# Substitutions in a minibinder against a bacterial ribonuclease P protein

The target is the protein component of bacterial ribonuclease P.

Target sequence: MRFITSTREFQSIYQNYTKFSGNLFIYLIENNSSEEEFAVGIVTSKKVGKAVRRNKIKRRVKSFFRENRAQISAKGKMIIIAKPAAADADWQEIKKELHDFLEKIKTK

Starting minibinder: DEEDELINLQSIFVNNVARLEELANDDSKEAKAEKKRLIRAALKVMDEAGLGDDEDIAKPFVKVVKLLQ

Modelled complex:
């Protein structure tokens, strides 16, 4: 797995995705992706809070994917967008939602 | 709805940045005018979506604007 930082990869996902909305995050799964390595882009906005809080959320989400990379069998590209509720969630709540979502898309 | 509007703003931002990147080395009068228009549009949408300090989605925009200065 890797993190998305290129404009073209973000653009590709925004052009053709399926949306899933969780309590803490919105997930955009790229349709018809040929990407064999699971790739994740993370987006936060000022609606979530101040920069310190947004940076904390981004670090936590990145840490989740780094810690679990060996167990991720998914393929393709995804964008995760933080909702305001993510700013106030504890680490266990964030991990639970992300884990549950990865399990959901695995059974597809 | 509000989620779809946010996603749409982010998409518009990314489309503007992608176009700027395509035009980065085009110094024609037409390209220079288009780049100015795209920068203005991207800044407006970035402000509306609150993306200005996001180091992943906004970083390429900062980089390409710096090259055009």
């Amino acid at each position: 797995m890797r993190f998305i930082t290129s404009t073209r990869e973000f653009q590709s996902i925004y052009q053709n995705y399926t949306k899933f909305s969780g309590n803490l995050f919105i997930y955009l799964i790229e349709n018809n992706s040929s990407e064999e390595e699971f790739a994740v882009g993370i987006v936060t906005s000022k609606k979530v809070g101040k920069a310190v809080r947004r940076n904390k959320i981004k670090r936590r989400v990145k840490s989740f994917f780094r810690e679990n990379r060996a167990q991720i069998s998914a393929k393709g590209k995804m964008i995760i967008i933080a909702k305001p509720a993510a700013a106030d969630a504890d680490w266990q709540e964030i991990k639970k939602e992300l884990h549950d979502f990865l399990e959901k898309i695995k059974t597809k | 709805d509000e989620e779809d509007e946010l996603i749409n703003l982010q998409s518009i931002f990314v489309n503007n940045v992608a176009r700027l990147e395509e035009l980065a080395n085009d110094d024609s009068k037409e390209a220079k005018a288009e780049k100015k228009r795209l920068i203005r549009a991207a800044l407006k949408v970035m402000d509306e979506a609150g993306l200005g300090d996001d180091e992943d989605i906004a970083k390429p925009f900062v980089k390409v604007v710096k090259l055009l200065q």

Every structure and binding outcome described here is a computational prediction, not a measurement.

## The first helix and the start of the third

Each mutant is built from, and compared with, the best design so far, called the reference, which is initially the starting minibinder. The first mutant combines Q to I at position 10 with D to M at position 56. In the binder's first helix, Q10 lies against target Y14 and hydrogen bonds to it, while D56, in the third helix, forms salt bridges with target K58 and K62.

Predicted affinity is about the same, and the reference stays. I10 keeps the packing without the hydrogen bond, and M56 trades the salt bridges for contact with target T5. The lost polar interactions may be dispensable, or offset by new contacts, including those of the neighbouring binder loop.

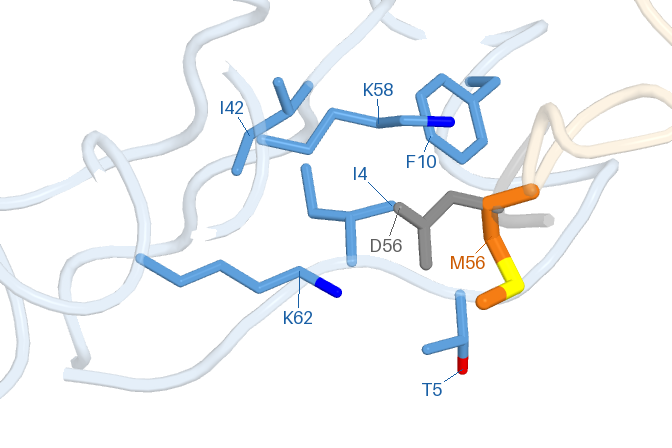
D to M at binder position 56 near target T5, K58 and K62, with the old side chain in gray, the new one in orange and target residues in blue. Throughout, dashed lines are the polar contacts of just the one model drawn; the description keeps to bonds found in a majority of the models.

The next substitution is V to L at position 17, where the first-helix valine rests against target T7. Predicted affinity decreases, so the valine is retained. L17 only grazes T7, and elsewhere binder D54 loses its hydrogen bonds to target T44. The compact, β-branched valine probably fits a spot that the longer leucine cannot use.

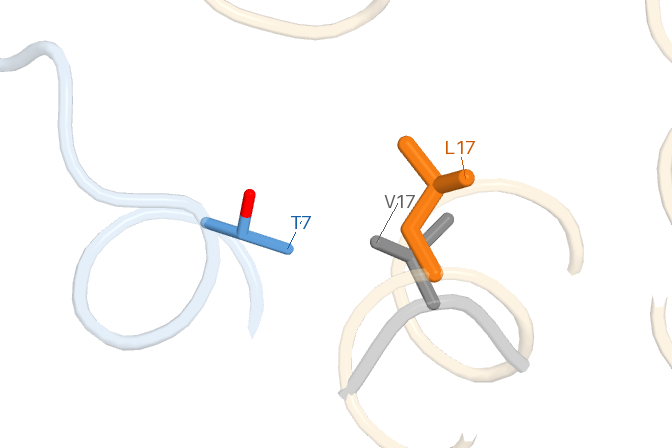
V to L at binder position 17, beside target T7.

One turn along the helix, binder E21 touches the same target threonine and hydrogen bonds to it. With E to F at position 21, the mutant performs on a par with the reference in silico and is not adopted. The phenylalanine finds no lasting partner on the target, which suggests that the glutamate's contact with T7 contributes little.

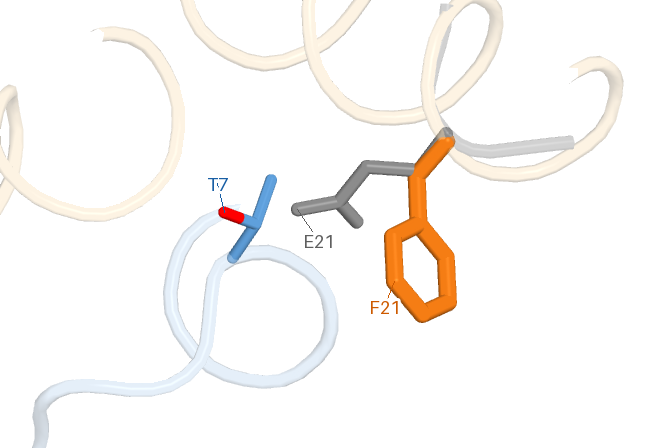
E to F at binder position 21, with target T7.

Another mutant pairs I to L at position 7 with E to K at position 55. Binder I7 nestles among target Y14, Y17, K19 and L28, whereas E55, in the loop before the third helix, only brushes target K58. The pair is expected neither to help nor to hurt, and the reference stands. L7 keeps its contacts with Y17, K19 and L28 but loses Y14, and K55 makes no stable contact. An aliphatic residue of equal size appears to serve at position 7.

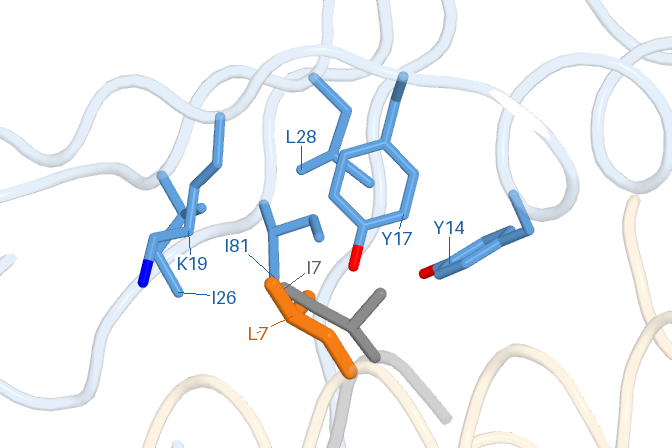
I to L at binder position 7, among target Y14, Y17, K19 and L28.

## The margin of the first helix

N to L at position 16, in the first helix, is tested with N to H at position 25, in the loop that follows. Neither asparagine has a persistent contact with the target. This mutant outperforms the reference in silico and replaces it, so both substitutions are carried forward.

The new side chains also stay clear of the target, leaving the gain unexplained by contacts. Leucine favors a helix more than asparagine does and might stabilize the binder, but the effects of the two substitutions cannot be separated.

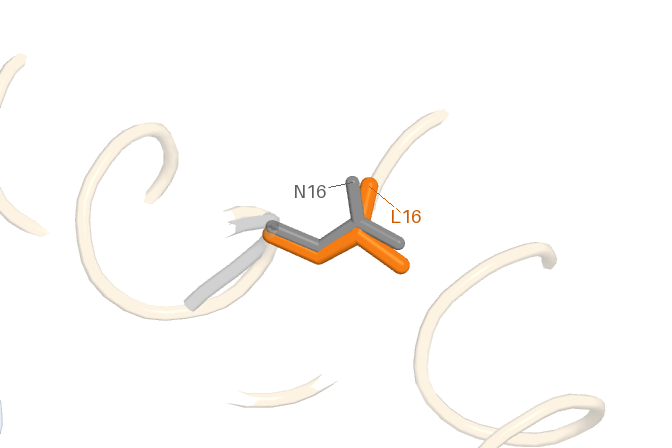
N to L at binder position 16, with no target residue near enough to be drawn.

## The patches around target Y14

I to V at position 7 accompanies A to E at position 49. The isoleucine sits against target Y14, Y17, K19 and L28, and the alanine, at the end of the second helix, lightly touches target S45. Predicted affinity holds steady, and neither substitution is kept. V7 still reaches both tyrosines and L28, though not K19, while E49 skims target S45 and K47. The site seems to accept a somewhat smaller hydrophobic residue.

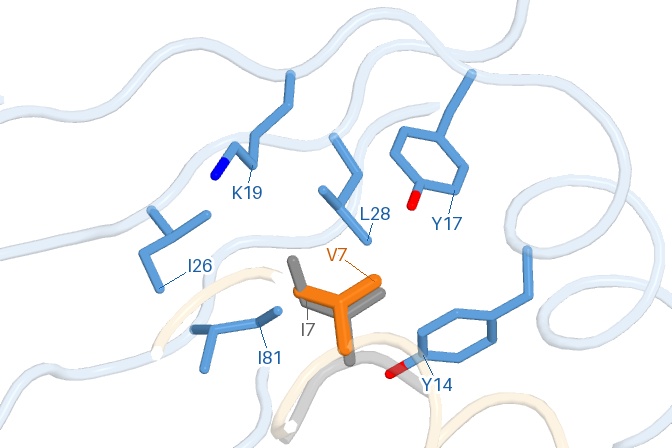
I to V at binder position 7, with target Y14, Y17, K19 and L28.

A single substitution, I to S at position 7, puts a small polar side chain in place of the one contacting those same target residues. Predicted affinity falls sharply, and the mutant is discarded. S7 makes only glancing contact with target Y14, Y17, L28 and I81. Since leucine and valine are tolerated, the likely requirement is enough nonpolar bulk to cover the tyrosine rings and L28, which serine cannot supply.

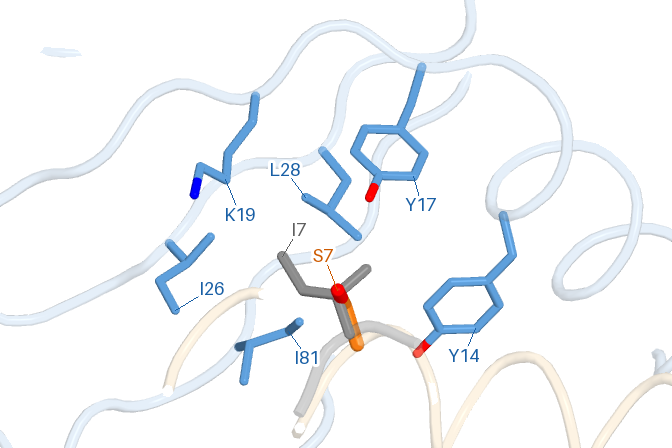
I to S at binder position 7, facing target Y14, Y17, L28 and I81.

From the third helix, binder I57 meets target F10, Y14 and V43. The substitution I to Q at position 57 is expected to hurt binding and is not retained. Of those partners, Q57 keeps only F10, and the backbone hydrogen bond between binder G50 and target K46 disappears. A polar amide is probably a poor match for this largely hydrophobic surface, and contacts gained elsewhere do not make up for it.

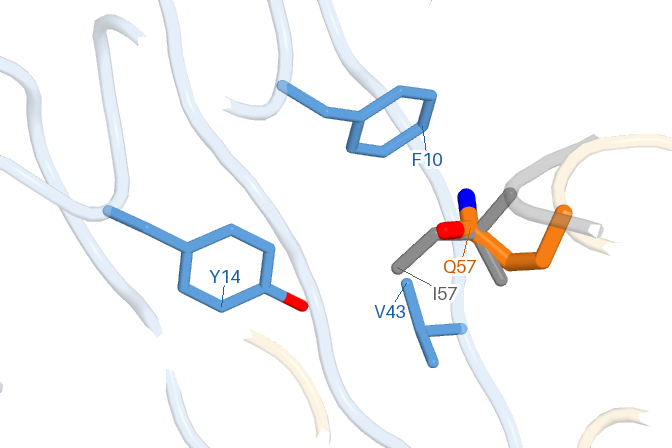
I to Q at binder position 57, with target F10, Y14 and V43.

Near the start of the first helix, D to L at position 4 replaces an aspartate that forms a salt bridge with target K19. The mutant and the reference are about level in predicted affinity, so D4 remains. L4 merely brushes target Y17, while binder E3 settles closer against K19. The salt bridge may be dispensable because E3 also pairs with that lysine.

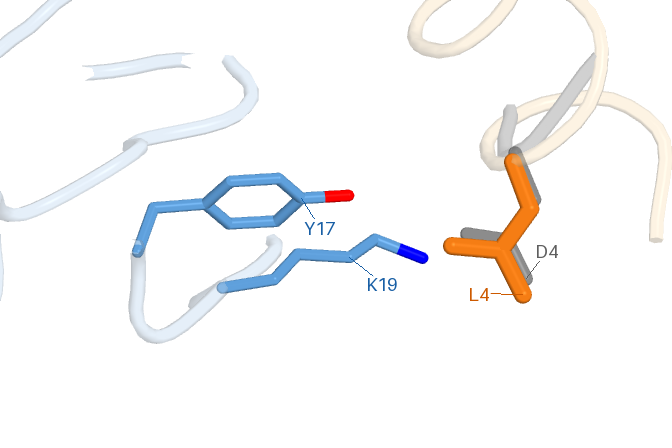
D to L at binder position 4, near target Y17 and K19.

A to D at position 49 is combined with I to M at position 57. Binder A49 has a faint contact with target S45, and I57 lies against target F10, Y14 and V43. The combination underperforms in silico and is set aside.

M57 touches the same residues as the isoleucine, and D49 grazes target S45, K46 and K47, so these contacts offer no clear explanation. Flexible methionine may fit less snugly, or aspartate may weaken the end of the second helix. Either substitution could be responsible.

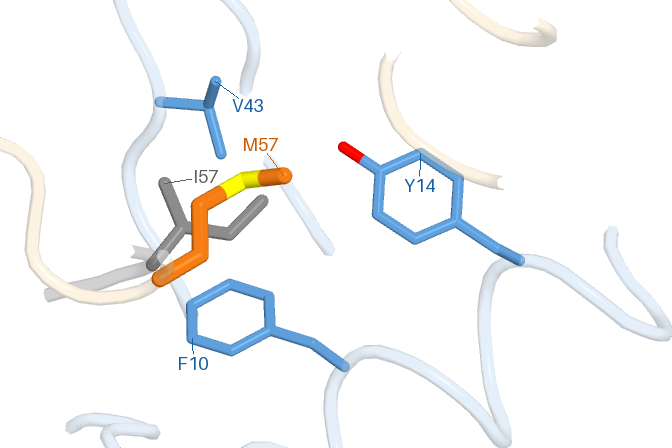
I to M at binder position 57, against target F10, Y14 and V43.

## The binder's N-terminal end and supporting helices

Three substitutions come together: D to S at position 1, D to G at position 47 and V to L at position 64. Binder D1 just reaches target K19, D47 in the second helix just reaches target K46, and V64 in the third has no regular target contact. Predicted affinity increases, and this mutant becomes the reference.

S1 remains marginally in touch with K19, and neither G47 nor L64 engages the target. The interface contacts do not account for the gain. An effect on the binder's own fold is possible, but no single substitution can be credited.

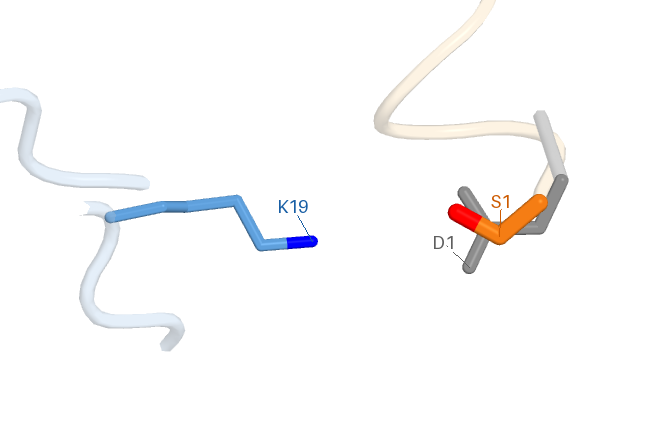
D to S at binder position 1, near target K19.

The following mutant carries S to G at position 1, E to Y at position 3 and I to S at position 7. Binder S1 skims target K19. E3 forms salt bridges with target K19 and K83, hydrogen bonds to S21 and rests on I26, while I7 covers target Y14, Y17, K19 and L28.

Predicted affinity is far lower, and the mutant is rejected. The binder can no longer be placed reliably on the target, so its contacts cannot be interpreted. Serine at position 7 is very damaging alone and may be sufficient explanation, which leaves the importance of E3 unresolved.

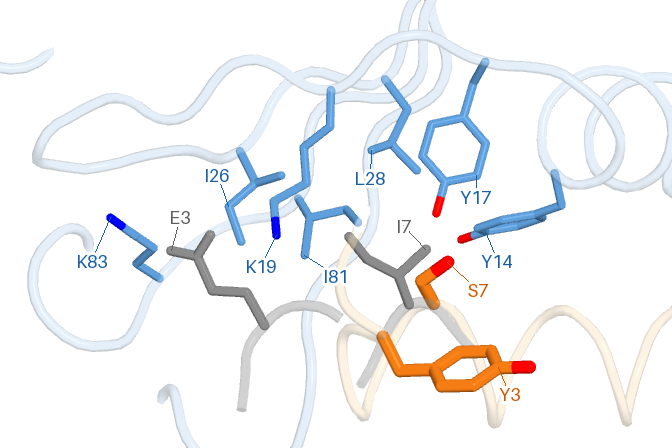
I to S at binder position 7 and E to Y at position 3, with target Y14, Y17, K19, I26, L28 and K83.

## The second helix and the loop facing target T44, R54 and K58

M to K at position 46 alters a second-helix residue that makes no consistent contact with the target. The substitution is expected to help, and it is carried into a new reference.

The lysine does not touch the target either, but the nearby loop changes partners. Binder D54 takes over the salt bridge to target R54 from binder D53 and adds a backbone hydrogen bond with target K58. Binder E55 replaces D54 in hydrogen bonding to target T44. The lysine may favor this arrangement indirectly, although similar shifts occur in earlier mutants with no gain, so the cause is uncertain.

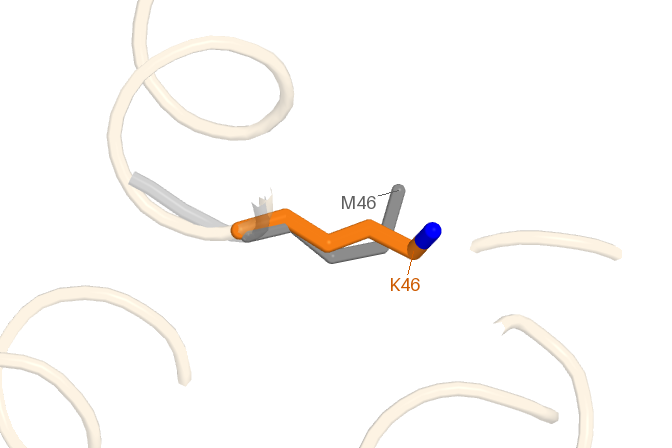
M to K at binder position 46, with no target residue within drawing range.

Q to H at position 10 and S to R at position 11 are tested with E to Q at position 55. Binder Q10 and S11 both lie against target Y14, the glutamine also hydrogen bonding to it. E55 now hydrogen bonds to target T44 and forms salt bridges with target R54 and K58. Predicted affinity is essentially unchanged, and the reference is kept.

H10 preserves the Y14 contacts and reaches target I81, and R11 adds hydrogen bonds to target Y17 and the backbone of Y14. Q55 holds on to T44 but loses the salt bridges. Gains and losses may cancel, or these polar contacts may each matter little.

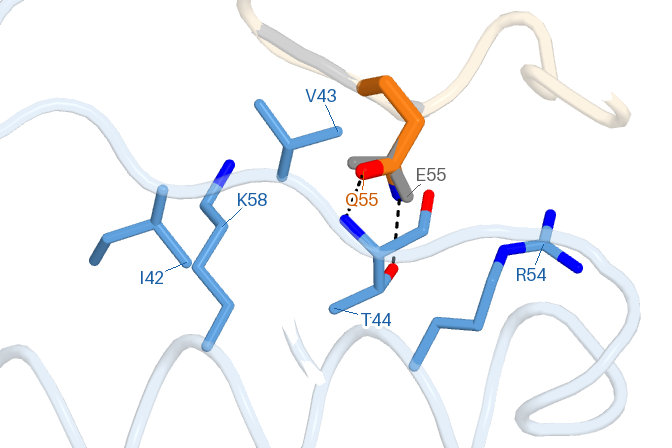
E to Q at binder position 55, with target T44, R54 and K58.

Another mutant joins L to M at position 6, G to D at position 50 and D to E at position 54. Binder L6 lightly touches target I81, G50 shares a backbone hydrogen bond with target K46, and D54 pairs with target R54 and K58. The set makes no appreciable difference in silico and is not taken up.

M6 brushes target I26 and I81, and D50 preserves the backbone bond, which needs no particular side chain. E54 keeps only R54, while binder D56 picks up K58. Neighbouring acidic residues seem able to stand in for one another on this basic surface.

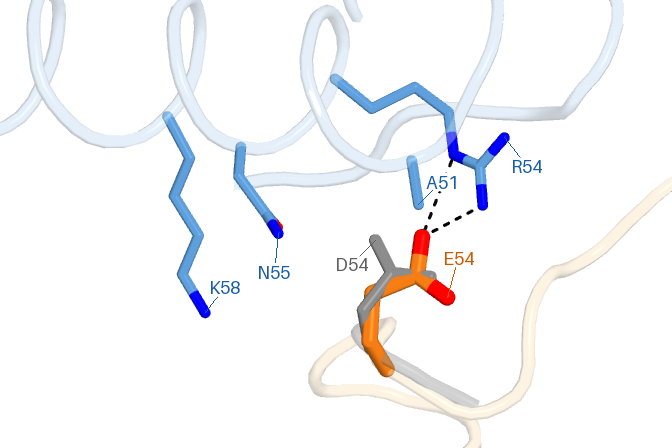
D to E at binder position 54, near target R54 and K58.

## The aromatic and hydrophobic surfaces

G to H at position 50 comes with I to F at position 57. In the current reference, binder G50 makes its backbone bond to target K46, and I57 contacts target F10 and V43. The mutant has lower predicted affinity, so neither substitution is carried forward.

H50 keeps the bond and leans on target K47, and F57 adds contact with target Y14, but binder D54 loses its hold on target K58. The ring may be too bulky and displace the loop. That would fit a preference for isoleucine's shape, although the histidine cannot be ruled out.

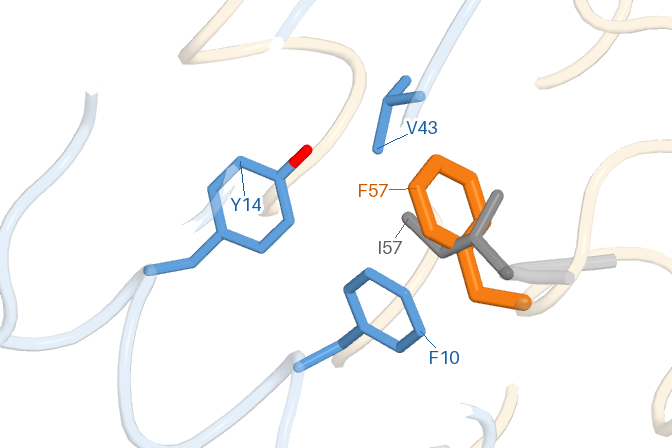
I to F at binder position 57, with target F10, Y14 and V43.

I to W at position 7 is combined with D to N at position 54 and P to Y at position 60. Binder I7 occupies the patch around target Y17 and L28, D54 pairs with target R54 and K58, and P60 in the third helix grazes target T5 and T7.

This mutant underperforms by a wide margin in silico and is dropped. No dependable bound arrangement emerges. Tryptophan may overfill a site suited to aliphatic residues, but the lost charge or the replaced proline could also contribute.

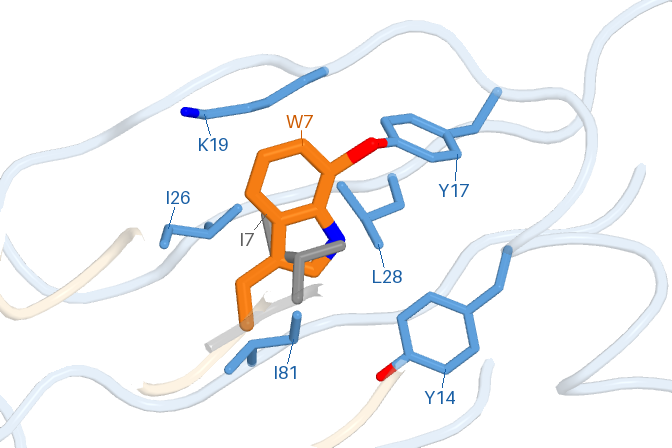
I to W at binder position 7, among target Y14, Y17, K19 and L28.

## Polar contacts at the edges

E to Q at position 21 and E to D at position 22 modify the far end of the first helix. Binder E21 hydrogen bonds to target T7, and E22 lies along target R8 in a salt bridge. Predicted affinity shows little change, and both glutamates stay. Q21 reproduces the T7 contacts, and the shorter D22 keeps the salt bridge with less packing. Together with the tolerated phenylalanine, this suggests that position 21 needs no charge.

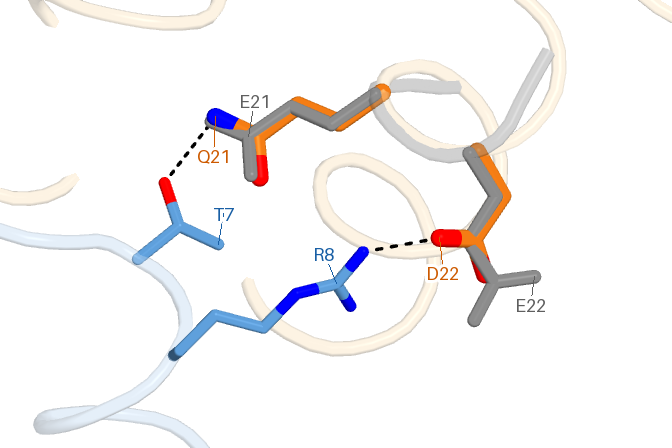
E to Q at binder position 21 and E to D at position 22, with target T7 and R8.

G to D at position 47 is made alongside G to S at position 52 and K to Q at position 59. Binder G47 and K59 have no sustained target contacts, while G52, in the loop, lies at the fringe of target K46 and R54. The mutant matches the reference in silico without displacing it.

S52 gains a hydrogen bond to target R54, with no evident benefit, and D47 and Q59 stay off the target. Because restoring D47 has no net cost here, the glycine may not be the source of the earlier gain.

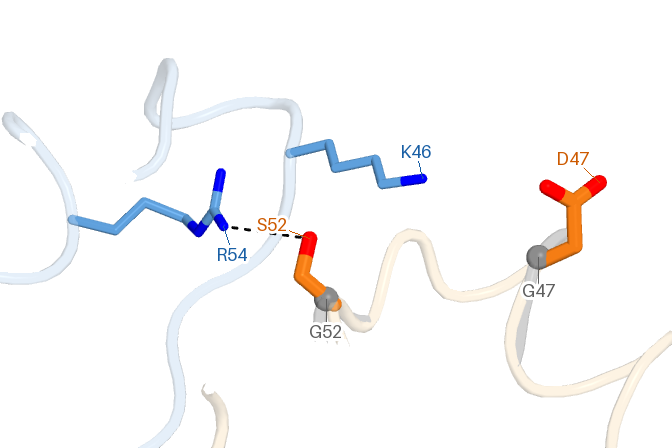
G to S at binder position 52 and G to D at position 47, with target K46 and R54.

## What the target asks of a binder

The best design is the reference established by M to K at position 46. It also carries D to S at position 1, N to L at position 16, N to H at position 25, D to G at position 47 and V to L at position 64. Its predicted affinity is much higher than that of the starting minibinder, and its interface is modelled with confidence.

Final sequence: SEEDELINLQSIFVNLVARLEELAHDDSKEAKAEKKRLIRAALKVKGEAGLGDDEDIAKPFVKLVKLLQ

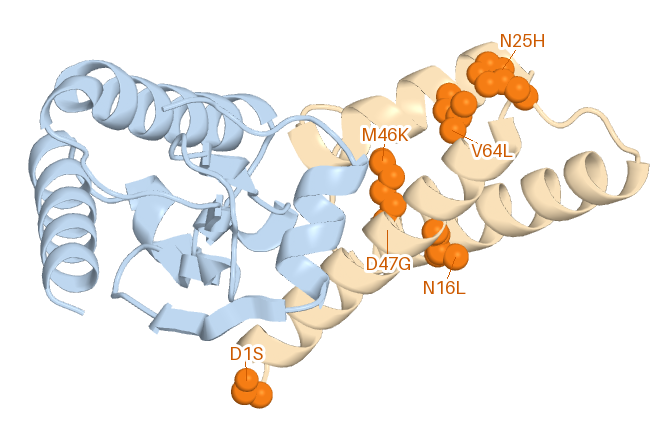
The final complex, with the target in pale blue, the binder in pale orange and side chains that differ from the start as orange spheres.

The predictions favor an interface built on aliphatic side chains. Binder position 7 needs isoleucine, leucine or valine against target Y17, L28 and their neighbours. Position 57 does best with isoleucine against target F10 and V43, and position 17 prefers valine to leucine beside target T7. Binder V14 also lies against target F10, Q11 and Y14, but its role is untested.

Around these residues, the modelled complex sets acidic side chains opposite the target's basic ones: binder E3 and D4 at K19, E22 at R8, and D54 and E55 at R54 and K58. Several of these pairings can be lost without a net predicted cost, and extra hydrogen bonds bring no clear gain.

The predictions argue against small or polar replacements such as serine at position 7 and glutamine at position 57. They also disfavor large aromatics at both sites and methionine at position 57, though these are tested only alongside other substitutions. All the computed gains come from positions with little or no target contact, so the favored approach is to preserve the hydrophobic contacts and refine the scaffold that presents them.